Fitting a nanobody to the loops of a cupin protein

How does a binder hold a surface that is mostly loop, where acidic side chains lie beside an arginine, several prolines and a tryptophan? Charged groups need partners if they leave water, while rings favor close packing. This is the problem a nanobody faces on a quercetin dioxygenase-like cupin family protein from Actinomycetes. Every structure and binding outcome here is computed, and none is measured.

The target sequence is MRVTETPNAVMTTYASPTQGSQELSVWRVEMKATAQGPVHVVDSEQVWTGLSGHARISLGTEELELKAGEALVLPAGVERQVTATEDFTAVVSGYGHAKVSVPGEDTDRGTPPWIS

The starting nanobody is ELQLVESGGGLVQAGGSLTVSCAASGSTSDIWLMGWSRQAPGKERELVAEINSDGNTRYADTVKGRFTISRDNAKNTLYLQMNSLKPEDTAMYYCAANGWWATGDELYKYWGQGTQVTVSG

Structure prediction before any mutation:
């Protein structure tokens, strides 16, 4: 398992291309209450499966909630921002070569270290 | 906290080559972008080269074909190989980095102290 800490979350990578997969990455996201990730875009689909707590997910013009026992599909190409409304954990499944971009930047940031 | 330390600068004849290095230490797991910028006296700092976490690179037009950026993730070290050096390449060369979720107007949030490269004609 690989652990990456960001200002907004702790990411624990369970499986990824550098750990032997061909296509998929699976990681856990842990966010403390009030943590808010950046607005970003991913060039491939992700599935977020809630394990504990609550998060609000802005997805395009929609506001969605994710709770324990629920799953959301975040489509490629749509702006998203995740806010933990209480201590929140989820497992995320996605493409292991996903490219992440931030609105207003000319080039993508590449594949995050918790995905690759 | 992330710290960046450059080395390898010096005096070199026009047409010559030089490699500068940047050692990263501290909180290195969050870095997505690293790069080299330079500042000549009386000029604004300009981007020279950058490399993202996937190994994809970008270069300023003024150095394309002459400079090569590379990154050794095992050593947390960034390199800039400079070939066919010209007097106009004389500048302080700064290593820079940004974390994955750093936002705002600044592309690079972390900077080294710089290493001087002087190209004599």
């Amino acid at each position: 398992m690989r652990v990456t800490e960001t200002p907004n979350a702790v990411m624990t990578t369970y499986a990824s291309p550098t750990q032997g997969s061909q296509e998929l990455s699976v990681w856990r996201v842990e966010m403390k209450a009030t943590a808010q990730g950046p607005v970003h875009v991913v060039d491939s689909e992700q599935v977020w499966t809630g394990l504990s707590g609550h998060a609000r997910i802005s997805l395009g013009t929609e506001e969605l909630e994710l709770k324990a026992g629920e799953a959301l599909v975040l489509p490629a190409g749509v702006e998203r921002q995740v806010t933990a409304t209480e201590d929140f954990t989820a497992v995320v499944s996605g493409y292991g070569h996903a490219k992440v971009s931030v609105p207003g930047e000319d080039t993508d940031r590449g594949t995050p270290p918790w995905i690759s | 906290e992330l710290q960046l330390v450059e080395s390898g600068g010096g005096l070199v004849q026009a047409g010559g080559s030089l490699t500068v290095s940047c050692a990263a230490s501290g909180s290195t797991s969050d870095i997505w972008l690293m790069g080299w910028s330079r500042q000549a006296p009386g000029k604004e700092r300009e981007l020279v080269a950058e490399i993202n976490s996937d190994g994809n690179t970008r270069y300023a037009d003024t150095v394309k074909g002459r400079f090569t950026i590379s990154r050794d993730n095992a050593k947390n070290t960034l390199y800039l190989q400079m070939n066919s050096l010209k007097p106009e390449d004389t500048a302080m060369y700064y290593c820079a980095a940004n974390g994955w979720w750093a936002t705002g107007d600044e592309l690079y949030k972390y900077w080294g102290q710089g290493t001087q490269v002087t190209v004599s004609g």

Numbering runs sequentially along each chain, not by an antibody scheme. Each mutant is built from and compared with the reference, the best design so far. Initially this is the starting nanobody, which has no reliable predicted position on the target.

Does pairing D30L with S53D, in the binder's loops CDR1 and CDR2, reduce affinity? No, predicted affinity holds about steady, and the reference stays. Binder L30 grazes target T4, E5 and P113, while D53 finds no lasting partner.

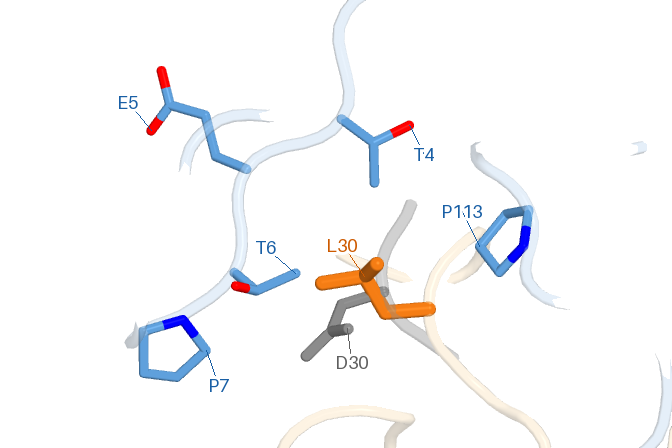
D30L near target T4, E5, T6, P7 and P113, with the old side chain gray, the new one orange and target residues blue. Here and below, any dashes link polar atoms that lie close in one sampled model; only those that persist from model to model count as bonds in the text.

Does a mutant with D54K in CDR2 and A102G in CDR3 gain or lose affinity? It is predicted to lose. One mutation reverses a charge and the other frees the backbone, but with neither design reliably placed, no contacts explain the loss.

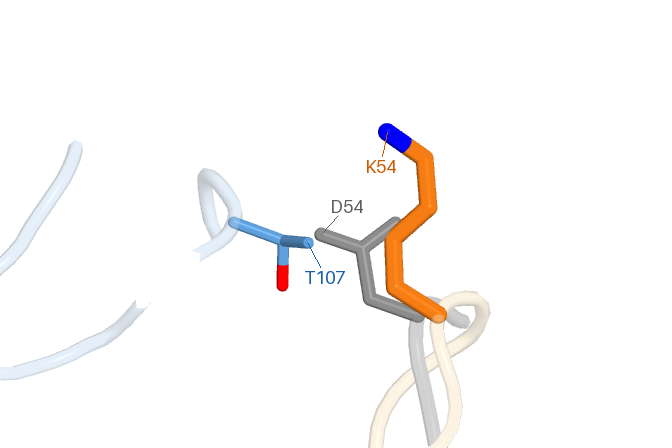
D54K near target T107, with the old binder laid onto the new pose.

Is it true that D54L in CDR2 with W101Q in CDR3 makes a weaker binder? True, as modelled. The binder gives up a charge and a large aromatic ring, but its position remains uncertain, and so does the cause.

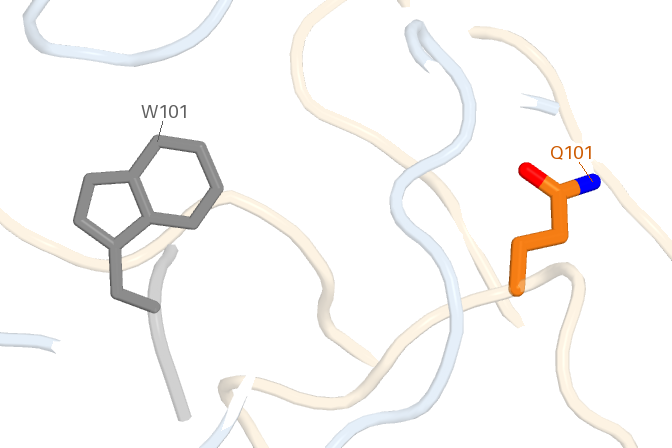
W101Q, with the old binder laid onto the new pose and no target residue close enough to draw.

Do D54F and R58F, both in CDR2, reduce affinity? Yes, computed affinity falls. Two charged side chains become hydrophobic rings, and again there is no dependable interface to interpret.

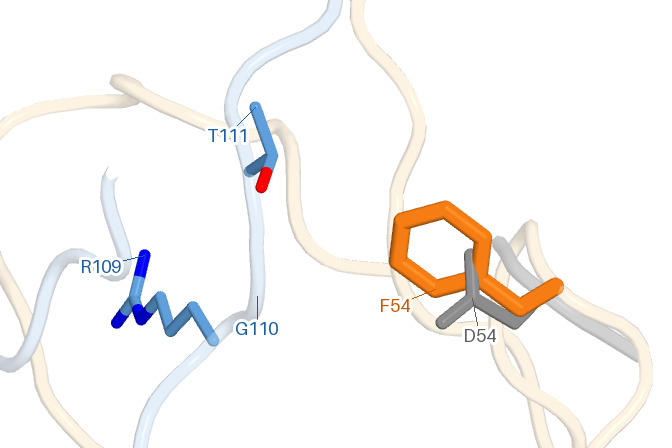
D54F near target R109, G110 and T111, with the old binder laid onto the new pose.

Is affinity gained or lost with G99K and A102E in CDR3? The prediction is a gain, and this mutant becomes the reference. The binder now has a defined position, with its K99 brushing target R109 and its E102 making a backbone hydrogen bond to the same arginine. Replacing a flexible glycine may steady the loop, though either mutation could be responsible.

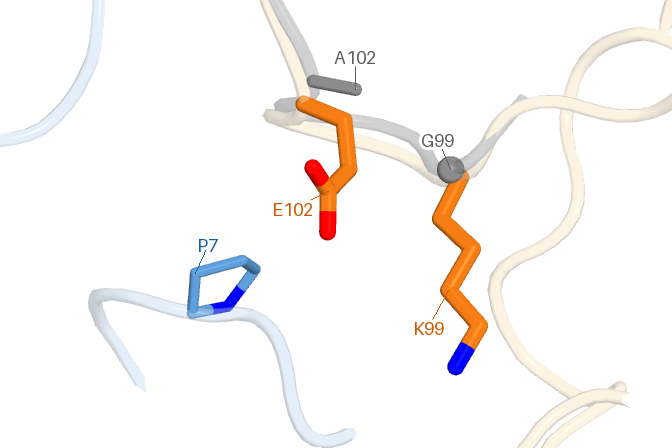
A102E and G99K, with target P7.

Is it true that D30S in CDR1 and L107R in CDR3 weaken binding? False, predicted binding strengthens, and both are carried forward. Binder S30 still skims target T4, E5 and P113, now without a negative charge near E5. Binder R107 just reaches target D106 and T107, where leucine had no partner. Better charge matching may outweigh the loss of the binder's E102 hydrogen bond and of its W100 packing against target T111.

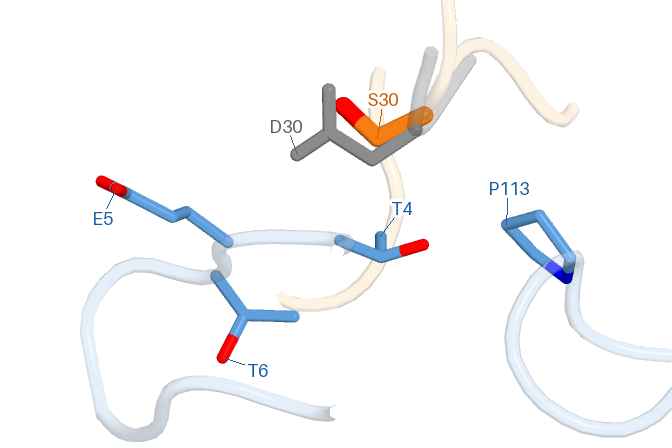
D30S beside target T4, E5, T6 and P113.

Do E102Y and R107N in CDR3 reduce affinity? Yes, expected affinity drops sharply. In the reference, binder E102 only grazes target P7, and R107 only grazes target D106 and T107, yet the mutant can no longer be placed reliably. Such light contacts do not explain so large an effect.

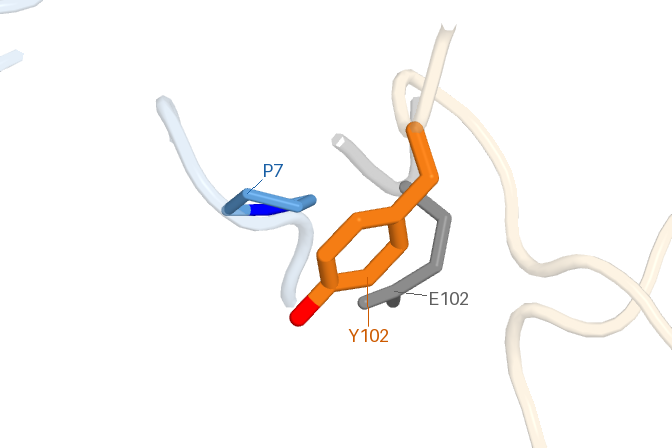
E102Y near target P7.

Does the binder gain or lose affinity with S29T and W32L in CDR1? It loses, in the prediction. Binder T29 brushes more of the target than serine did, L32 still rests against target R109, and W100 regains target T111. However, binder S53 loses its hydrogen bond to the R109 backbone. Leucine may also be a poorer partner for arginine than tryptophan's electron-rich ring.

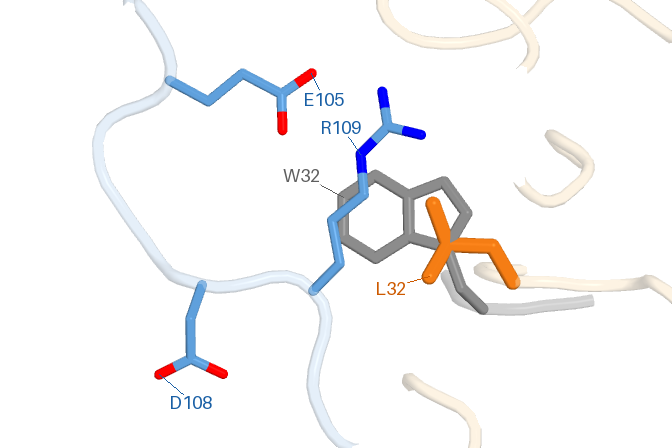
W32L beside target E105, D108 and R109.

Is it true that W32F in CDR1 with W101F in CDR3 weakens binding? True, modelled binding is much weaker. Binder F32 keeps target R109, while F101 keeps target T6, P38, H40 and W114 but loses V100. Hydrogen bonds appear to target N8 and E5, yet binder D54 loses its hold on target G110 and the T111 backbone. The smaller rings may seat the binder less well, although their separate effects are unknown.

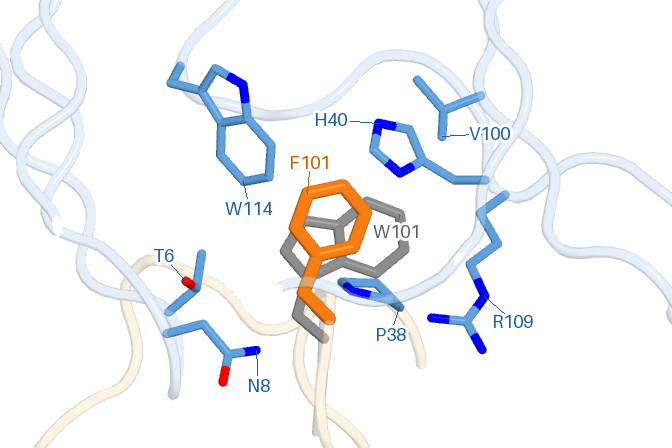
W101F among target T6, N8, P38, H40, V100, R109 and W114.

Do N52R and D54S in CDR2 reduce affinity? Yes, predicted affinity decreases. Where binder N52 only skimmed the loop, R52 forms a salt bridge with target D106 and a hydrogen bond to T107. But S54 gives up the aspartate's salt bridge with target K99, its packing against G110 and its bond to the T111 backbone. These losses may outweigh both the new bonds and the relief of repulsion from target D108.

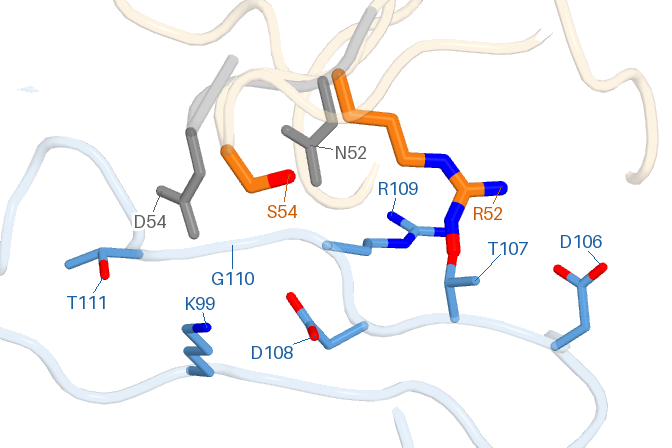
D54S and N52R, with target K99 and D106 through T111.

Do N52Q and N56R, also in CDR2, bring a gain or a loss? Computed affinity rises, and this mutant becomes the reference. Both asparagines made little or no contact. Now binder Q52 hydrogen bonds to target T107 and the D108 backbone, while R56 engages both the backbone and the charge of D108. Binder W100 also returns to target T111. Satisfying the acidic loop plausibly compensates for the contacts that binder S53 and D54 lose, including the salt bridge with target K99.

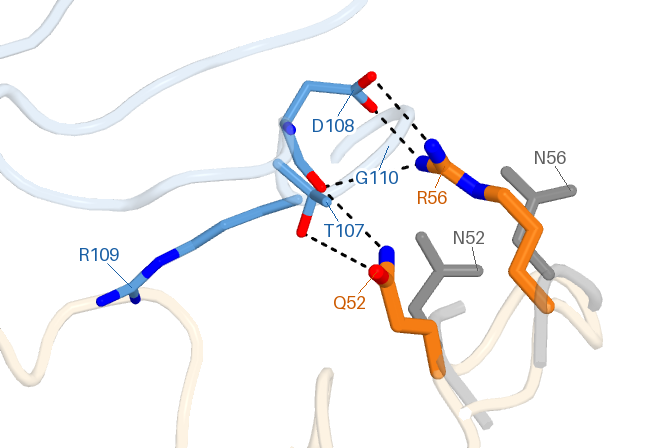
N52Q and N56R beside target T107 through G110.

Is it true that E102Y and T103V in CDR3 make a weaker binder? True, and the predicted loss is large. The contacts do not explain it: binder Y102 gains a backbone hydrogen bond to target R109, and V103 presses against target P38 and V102, where threonine only grazed P38. Both mutants carrying E102Y fare badly, which casts suspicion on it without isolating it.

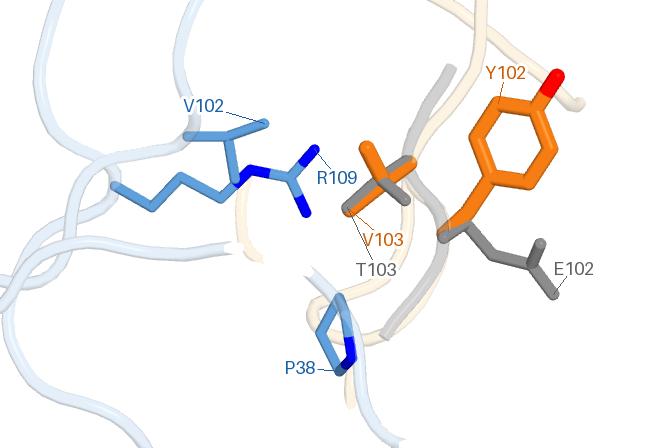
T103V and E102Y, with target P38, V102 and R109.

Does R56P in CDR2 with R107S in CDR3 reduce affinity? Yes, modelled affinity falls steeply. Proline loses the arginine's salt bridge and hydrogen bond with target D108, and it also constrains the backbone. Binder position 107 has no stable contact before or after, so R56P is the likelier cause.

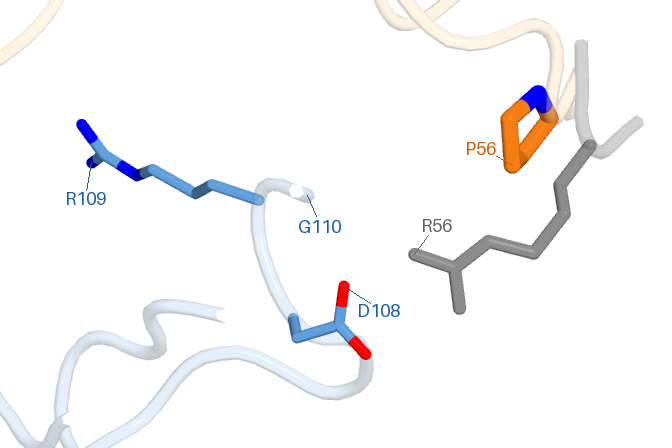
R56P near target D108, R109 and G110.

Is affinity gained or lost with R56Y and R58V in CDR2? A loss is predicted. The binder's arginines formed salt bridges with target D108 and D106 respectively, whereas Y56 merely brushes target T107 and V58 has no steady partner. New packing of binder Q52 against target R109 apparently cannot replace those charge pairs.

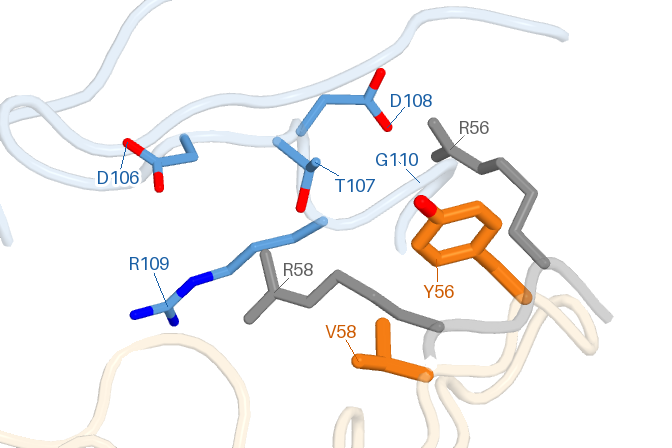
R56Y and R58V beside target D106 through G110.

Is it true that G104D and Y108F in CDR3 weaken binding? False, binding is expected to strengthen, and both mutations join the reference. Neither position holds a steady contact before or after, but the binder shifts, and its T103 settles against target P38. The benefit may be indirect, perhaps through the shape of the loop.

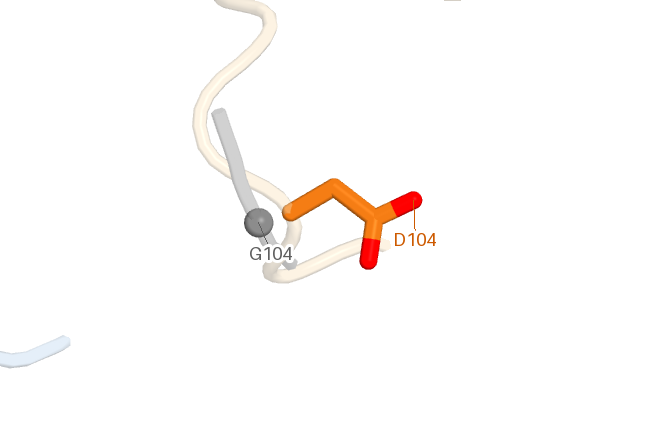
G104D, with no target residue close enough to draw.

Do R56K in CDR2 and W100F in CDR3 reduce affinity? Yes, predicted affinity decreases greatly. Binder K56 preserves the salt bridge with target D108 and adds a bond to its backbone. Binder F100 still lies against target R109 and P112 through W114, but loses G110, T111 and the backbone hydrogen bond to R109. The binder shifts, gaining CDR1 contacts with target T4 and E5, while its K99 and E102 release R109 and its W101 leaves target P7. This points toward the smaller ring, though W100F is never tried alone.

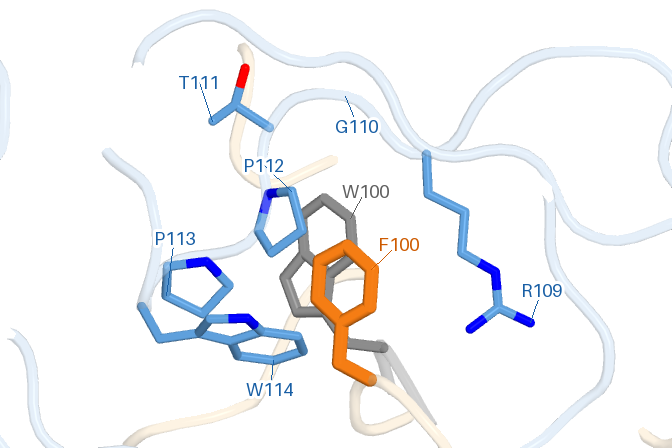
W100F against target R109 through W114.

The best design overall is the mutant that introduces G104D and Y108F, which also carries D30S, N52Q, N56R, G99K, A102E and L107R. It is predicted to bind far better than the start, with a confidently modelled interface.

Its sequence is ELQLVESGGGLVQAGGSLTVSCAASGSTSSIWLMGWSRQAPGKERELVAEIQSDGRTRYADTVKGRFTISRDNAKNTLYLQMNSLKPEDTAMYYCAANKWWETDDERFKYWGQGTQVTVSG

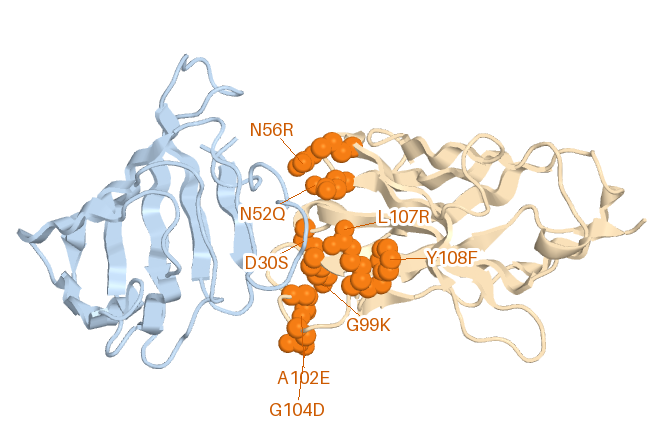
The final complex, with the target pale blue, the binder pale orange and side chains that differ from the start as orange spheres.

What, then, does this target want? The predictions favor binder arginines at 56 and 58 to pair with target D108 and D106, and a glutamine at 52 to hydrogen bond to the D108 backbone. They favor three binder tryptophans: W32 against target R109, W100 across target R109 through W114, and W101 against target T6 and P7. Binder K99, W100 and E102 hold target R109 through backbone hydrogen bonds, and T103 covers target P38 and V102.

The predictions disfavor mutants that shrink those tryptophans, remove the CDR2 salt bridges or put tyrosine at binder position 102. Every mutant replacing binder D54 or R107 also fares worse, even though D54 ends up near a like charge and R107 without a steady contact. Because all the mutations come in pairs, each of these preferences remains an inference.